Researcher: The target is a DUF2093 domain-containing protein from Pelagibacterium.

Target sequence: MNILESGFSPSEAQVKYLDADYVVVKPGTFVRCAITGTPIPIEELTYWSVDRQEPYANAEAAFTAYLRDRKG

Starting minibinder: SKKKLRNKQRFVLNMLEDLRPWFDRELVDNLGVSEDILEEFFNAARDVLDDPGNLELLDRLKDVVNKIKEESPEAAEYAFGFYDMIKEVVDLAN

Modelled complex:
Amino acid sequence: MNILESGFSPSEAQVKYLDADYVVVKPGTFVRCAITGTPIPIEELTYWSVDRQEPYANAEAAFTAYLRDRKG
Amino acid sequence: SKKKLRNKQRFVLNMLEDLRPWFDRELVDNLGVSEDILEEFFNAARDVLDDPGNLELLDRLKDVVNKIKEESPEAAEYAFGFYDMIKEVVDLAN
């Protein structure tokens, strides 16, 4: 076993975001926050933007993205 | 539709509640907004989200954002940002 791959995890999911739900398009266990770059386990995913198709790690990241979109 | 409205209400209400510590830190601790006015903001915001068809409540929320602006124009940009998010719920309801 390669020690550099000892932390191997399943692949990043590809997800389509909808108003109240999301659809997993390509199976995986996590998505990455568009603001912080941190992995978000699919089962913990709470905040996303439908218009930008972006997931967010928490409310703060989601609000940061909203404010940035307002200013352009 | 009513389902779309309920989904957006729940989303924005959850974000409002999750953002309270961030607003405490950024608006009160860093920018000097009074705790009483920030509490008034959150109460007014919650009132709108509980009854988005009542436009008088949205006007009351805007009045509180203007009070925040009088204390700190920089803080008001954050408060207006969340006001805009709440107004999207109101627009969907009407």
């Amino acid at each position: 076993m390669n020690i550099l791959e000892s932390g191997f995890s399943p692949s990043e999911a590809q997800v389509k975001y909808l108003d109240a739900d999301y659809v997993v398009v390509k199976p995986g266990t996590f998505v990455r926050c568009a603001i912080t770059g941190t992995p978000i386990p699919i089962e913990e995913l709470t905040y996303w933007s439908v218009d930008r198709q972006e997931p967010y790690a928490n409310a703060e990241a989601a609000f940061t993205a909203y404010l940035r979109d307002r200013k352009g | 539709s009513k389902k779309k409205l309920r989904n957006k209400q729940r989303f924005v209400l959850n974000m409002l509640e999750d953002l309270r510590p961030w607003f405490d830190r950024e608006l009160v601790d860093n920018l000097g907004v009074s705790e009483d006015i920030l509490e008034e903001f959150f109460n007014a915001a919650r009132d709108v989200l509980d009854d988005p068809g009542n436009l008088e409540l949205l006007d009351r929320l805007k009045d509180v954002v203007n009070k925040i602006k009088e204390e700190s124009p920089e803080a008001a940009e954050y408060a207006f940002g969340f006001y805009d998010m709440i107004k999207e719920v109101v627009d969907l309801a009407n």

Every structure and outcome here is computed, not measured.

The first trial makes the binder swaps F11Y, M15S and D18H in helix 1. Phe11 and Met15 rest against target Tyr47, and Asp18 hydrogen-bonds to it.

Modeller: The variant ranks lower than the start, which remains the incumbent. Tyr11 and His18 preserve their contacts, but Ser15 only grazes target Tyr47 and Ala59. Losing methionine's nonpolar bulk is the likeliest cost.

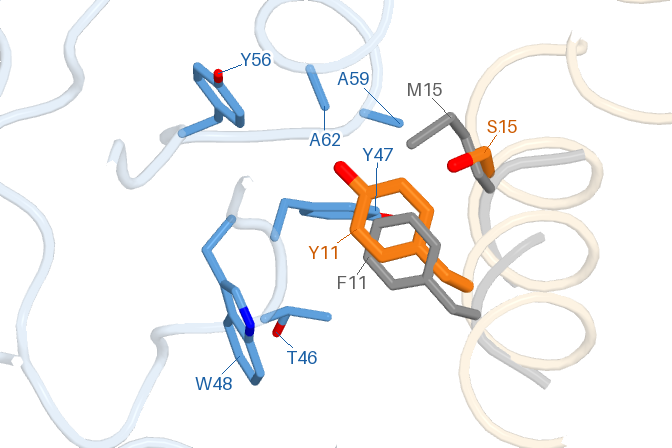
F11Y and M15S near target Tyr47 and Ala59, with old side chains gray, new ones orange and target residues blue. In every panel, a dashed line is a polar contact in that particular model; the text goes by what most predictions agree on, which may be fewer bonds.

Researcher: What about K4F, W22R and M85Y? Lys4 forms a salt bridge with target Asp19. Trp22 lies against target Glu60 and Phe63, and Met85 against target Phe63 and Tyr66, each adding a hydrogen bond.

Modeller: This is expected to be a much weaker binder. No reliable placement emerges, so the cause is open, though both residues flanking target Phe63 change at once.

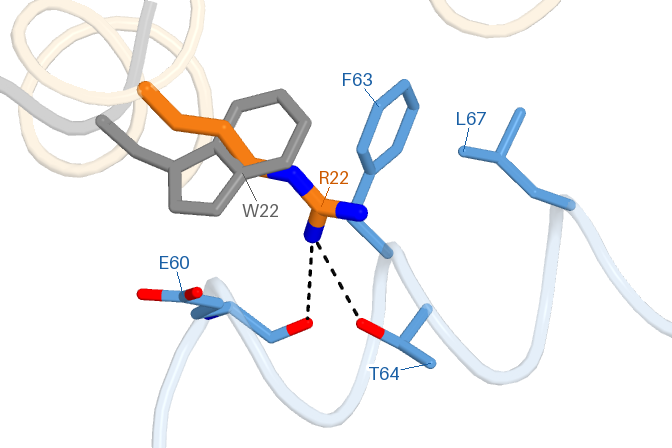
W22R beside target Glu60 and Phe63.

Researcher: Next come K4R, M15I and D18W, at the bridge to target Asp19 and two contacts with target Tyr47.

Modeller: They rank far lower, with no trustworthy binding geometry. Branched isoleucine and bulky tryptophan might crowd that tyrosine, but that is conjecture.

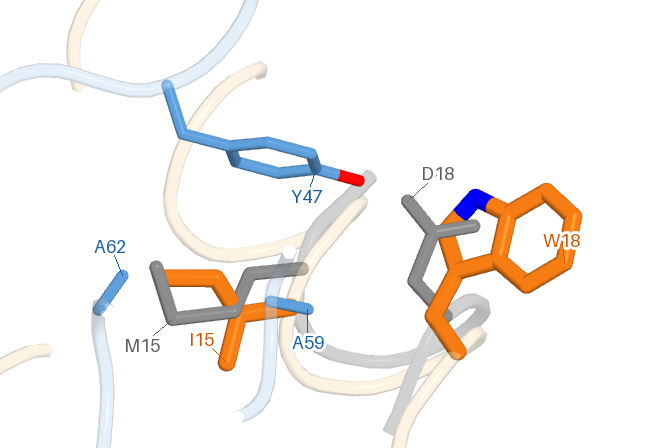
M15I and D18W around target Tyr47.

Researcher: And M15L, F23L and D84E? The old residues meet target Tyr47, Phe63 and Arg70, respectively.

Modeller: That is a poorer predicted binder. Leu15 still reaches target Tyr47 and Glu84 keeps the salt bridge to target Arg70, but Leu23 loses steady contact. Leucine may be too short to replace the ring against target Phe63.

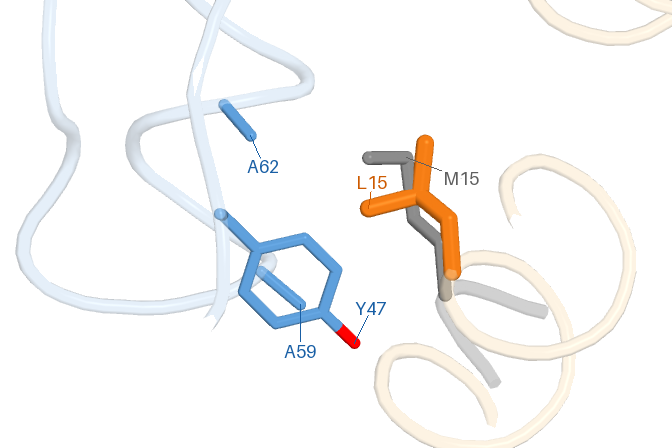
M15L near target Tyr47 and Ala59.

Researcher: Consider R10K, N43D and G81A. Arg10 and Asn43 have no lasting target contact, while Gly81 in helix 4 skims target Phe63, Tyr66, Leu67 and Arg70.

Modeller: The ranking is essentially unchanged, and the incumbent stays. Ala81 nestles against target Phe63 and Arg70, while the other two stay clear. There seems to be room for a methyl group.

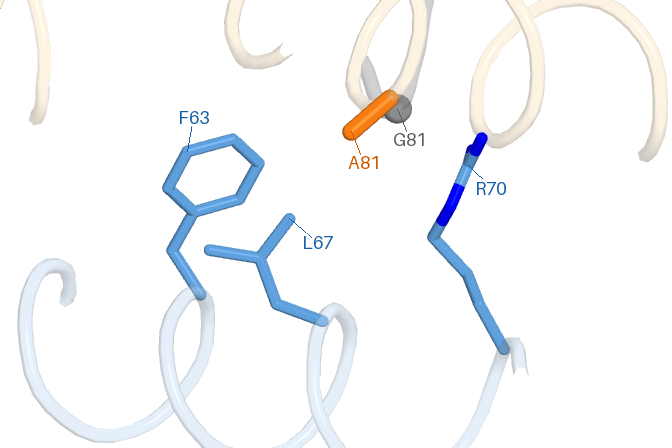
G81A facing target Phe63 and Arg70.

Researcher: How do D18H, L19F and R25L fare? Asp18 bonds to target Tyr47, Leu19 sits against target Ala59, Glu60 and Phe63, and Arg25 pairs with that glutamate.

Modeller: They are predicted to destabilize the complex severely, leaving its arrangement uncertain. Phenylalanine may overfill the leucine's space, and Leu25 cannot form a salt bridge.

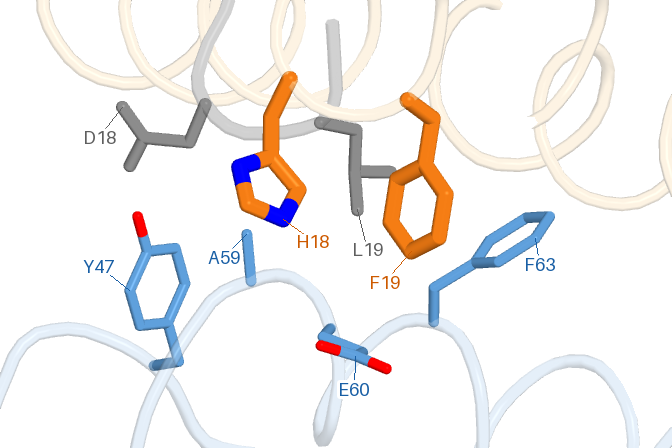
L19F and D18H near target Tyr47, Ala59 and Phe63.

Researcher: Take K4L, G81D and F82R. Lys4 pairs with target Asp19, Gly81 lies close to target Phe63, and Phe82 presses on that ring.

Modeller: A far poorer predicted binder results. Asp81 bridges to target Arg70, but it and Arg82 both lie against target Phe63, which binder Trp22 and Phe23 no longer contact. Leu4 loses the charge pair. Charges probably disrupt the nonpolar cluster.

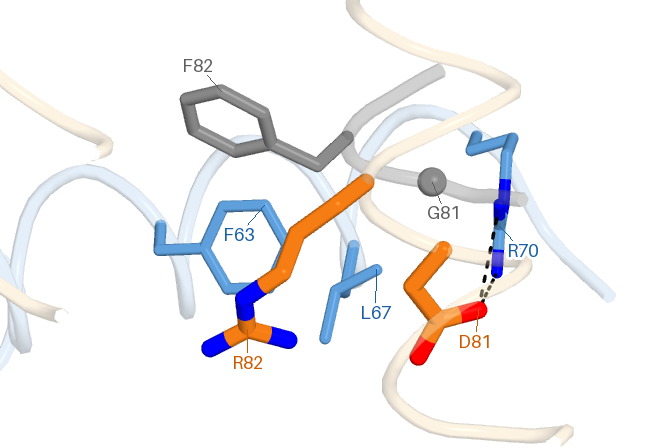
G81D and F82R by target Phe63, Leu67 and Arg70.

Researcher: What of L19I, E77R and M85R? Leu19 touches target Ala59, Glu60 and Phe63, Glu77 pairs with target Lys71, and Met85 spans target Phe63 and Tyr66.

Modeller: The design ranks much lower. Ile19 keeps its neighbours, but Arg77 loses the salt bridge, Arg85 leaves target Phe63, and binder Glu88 lets go of target Tyr66. Added positive charge likely suits target Arg70 and Lys71 poorly.

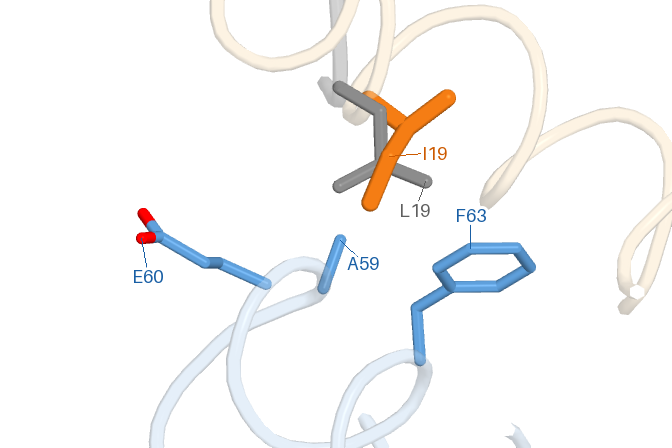
L19I against target Ala59, Glu60 and Phe63.

Researcher: Then F11W, D18K and W22V? Phe11 and Asp18 engage target Tyr47, and Trp22 covers target Glu60 and Phe63.

Modeller: It ranks about level with the incumbent, which stays. Trp11 holds target Tyr47, Lys18 shifts to target Ala59, and Val22 retains only target Glu60. New contacts, including a hydrogen bond from binder Asn14 to target Tyr47, may offset the losses.

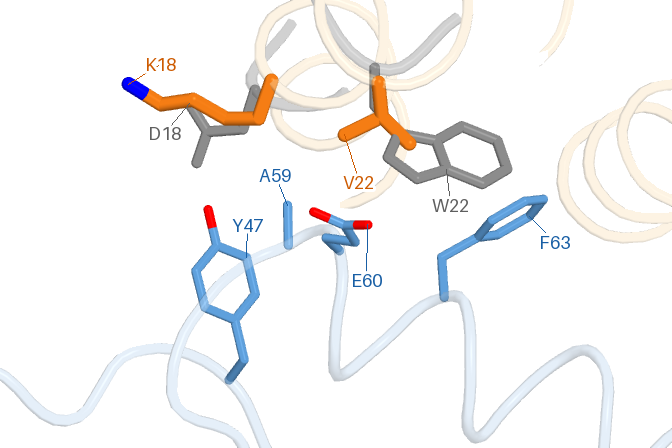
D18K and W22V near target Tyr47, Ala59 and Glu60.

Researcher: Now K8A, W22F and F80E. Lys8 has no steady partner, Trp22 meets target Glu60 and Phe63, and Phe80 just brushes target Arg70.

Modeller: This is expected to be a stronger binder, and it becomes the incumbent with all three swaps. Glu80 gains a salt bridge to target Arg70, Phe22 keeps both neighbours without the hydrogen bond, and Ala8 stays clear. The charge pair plausibly helps, though no swap is isolated.

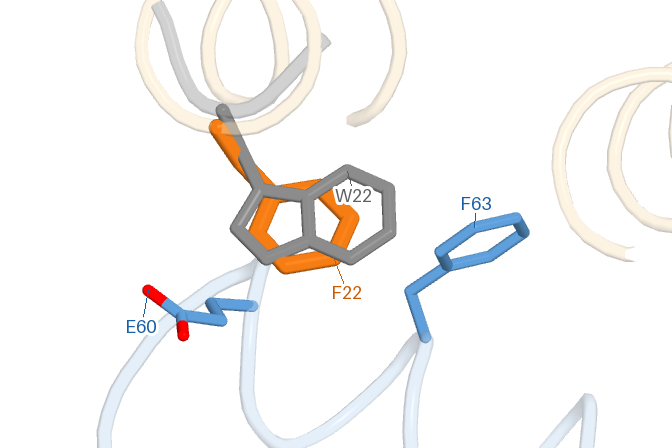
W22F against target Glu60 and Phe63.

Researcher: On that design, what do Y78M, G81Q and D84N do? Tyr78 leans on target Phe63 and Leu67, Gly81 skims them, and Asp84 pairs with target Arg70.

Modeller: The variant ranks far lower. Met78 hardly reaches target Phe63, Gln81 meets target Leu67, and both Asn84 and binder Glu80 lack bridges to target Arg70. Losing aromatic packing and charge pairing together probably explains it.

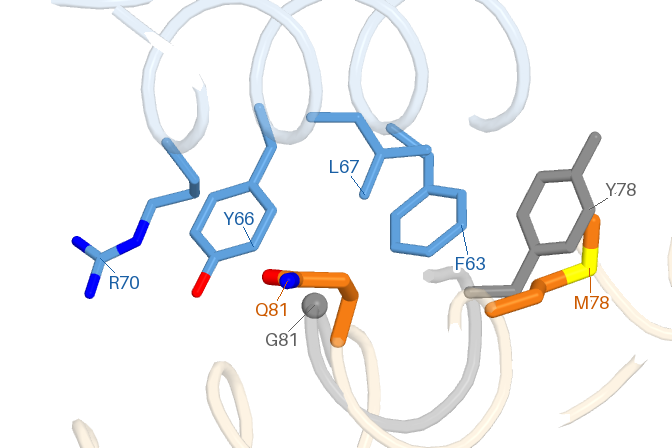
G81Q and Y78M near target Phe63 and Leu67.

Researcher: And N7W, F22K and R25N? Asn7 grazes target Ala20, Phe22 lies on target Glu60 and Phe63, and Arg25 bridges to the glutamate.

Modeller: Expect a weaker binder. Trp7 spreads over target Asp19, Ala20 and Trp48, but Lys22 misses target Phe63 and Asn25 loses the bridge. The added loop contact apparently cannot compensate.

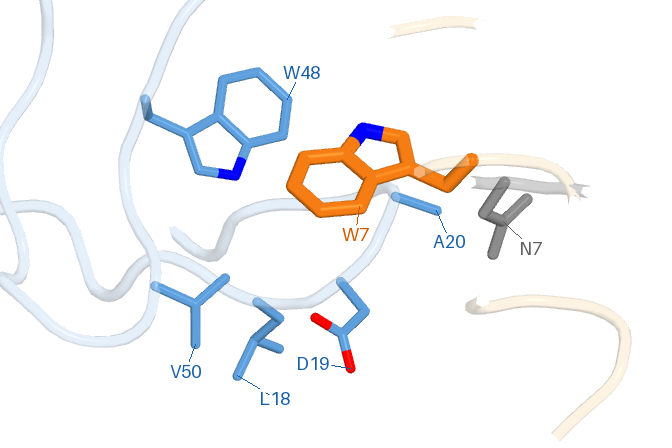
N7W beside target Asp19, Ala20 and Trp48.

Researcher: Next are N14A, F22L and E80G. Asn14 has a backbone hydrogen bond with target Tyr47, Phe22 touches target Glu60 and Phe63, and Glu80 pairs with target Arg70.

Modeller: Together they are predicted to destabilize the complex. The hydrogen bond and salt bridge vanish, and Leu22 retains only target Glu60. Val22 had that same limit in a level trial, so the polar losses may matter more.

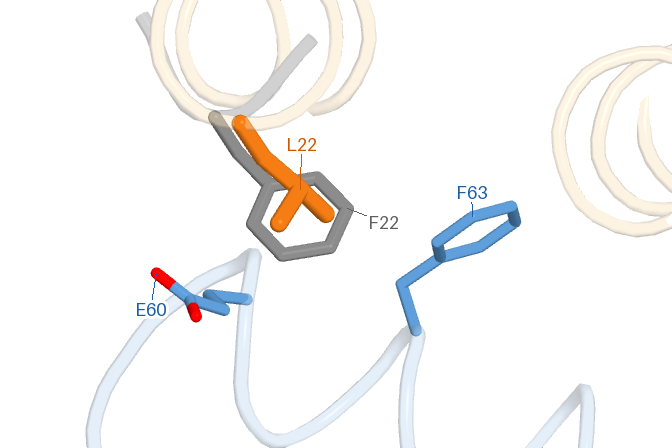
F22L near target Glu60 and Phe63.

Researcher: How about K4R, F11Y and N14R? Lys4 now only brushes target Asp19, while Phe11 and Asn14 engage target Tyr47.

Modeller: This better predicted binder takes over as incumbent, carrying all three. Tyr11 adds a hydrogen bond to the backbone of target Trp48. Arg14 keeps the backbone bond and lies along target Thr46 and Tyr47, while Arg4 remains marginal. A fuller grip on this loop is the likely gain, although F11Y also appeared in a losing combination.

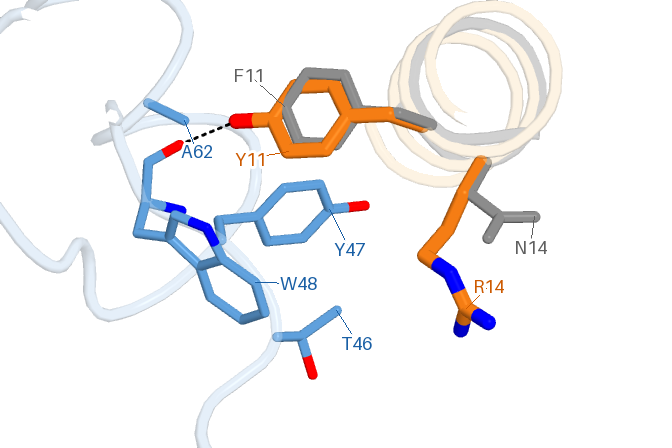
F11Y and N14R along target Thr46, Tyr47 and Trp48.

Researcher: What follows from M15R, F22A and Y78F? Met15 contacts target Tyr47, and the two aromatics flank target Phe63.

Modeller: A much weaker binder is expected, with no dependable docking. Charge at 15 and lost bulk at 22 could both contribute, but there are no contacts to check.

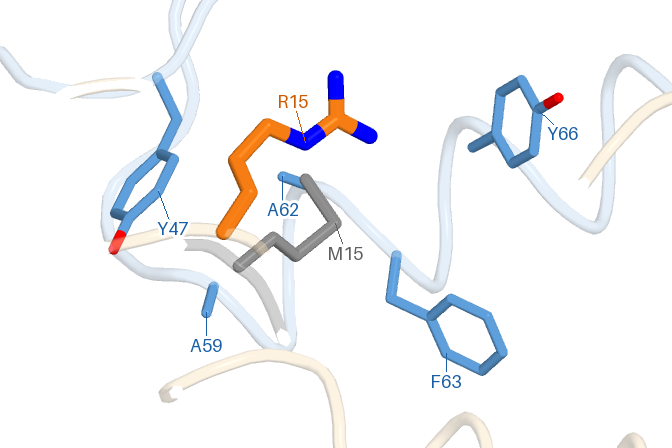
M15R among target Tyr47, Ala59 and Ala62.

Researcher: And E77D, G81S and M85Q? Glu77 pairs with target Lys71, Gly81 skims target Phe63, and Met85 rests on target Phe63 and Tyr66.

Modeller: These rank far lower. Asp77 switches to target Arg70, and Ser81 meets target Phe63. Gln85 loses that ring and the backbone bond with target Tyr66, against which binder Glu88 no longer packs. Polar groups seem ill suited to this aromatic patch.

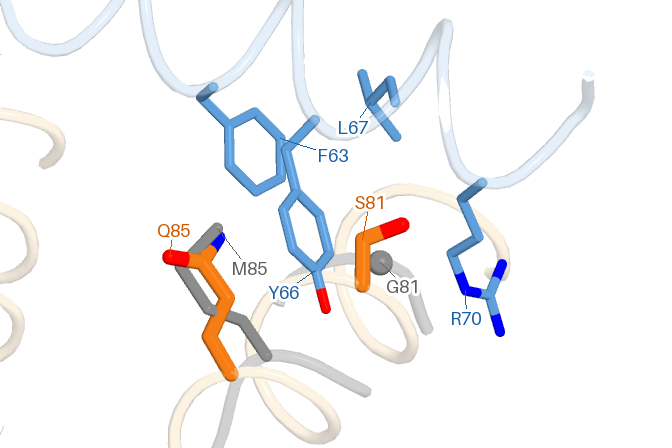
G81S and M85Q near target Phe63 and Tyr66.

Researcher: Which design is best overall, and what does this target want?

Modeller: The incumbent, carrying K4R, K8A, F11Y, N14R, W22F and F80E, ranks far higher than the start and has a confidently predicted interface.

Final sequence: SKKRLRNAQRYVLRMLEDLRPFFDRELVDNLGVSEDILEEFFNAARDVLDDPGNLELLDRLKDVVNKIKEESPEAAEYAEGFYDMIKEVVDLAN

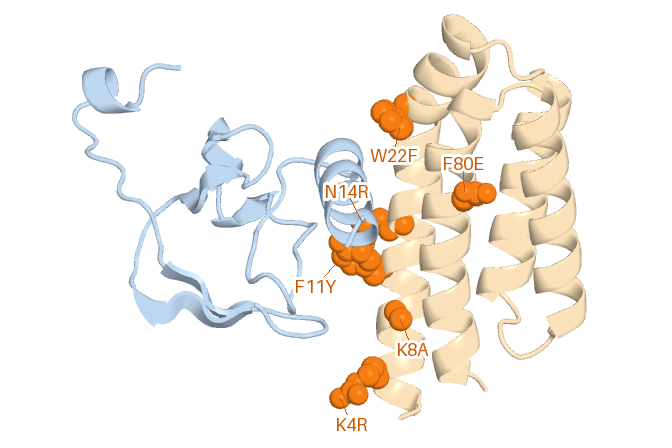
The final complex, with the target pale blue, the binder pale orange and changed side chains as orange spheres.

The predictions favor nonpolar packing around target Phe63, supplied by binder Leu19, Phe22, Phe23, Tyr78, Phe82 and Met85, with glycine or alanine at 81. At the target's Tyr47 loop, they favor binder Met15 for packing, and Tyr11 and Arg14 for both packing and hydrogen bonds. Complementary charges border this core: binder Glu77, Glu80 and Asp84 face target Lys71 and Arg70, and binder Arg25 faces target Glu60. Binder Glu88 hydrogen-bonds to target Tyr66.

They disfavor charged or polar groups at binder positions 81, 82 and 85, and giving up those salt bridges. Every trial replacing Met15, Leu19 or Met85 ranks lower, though swaps always come in groups, so each preference is an inference.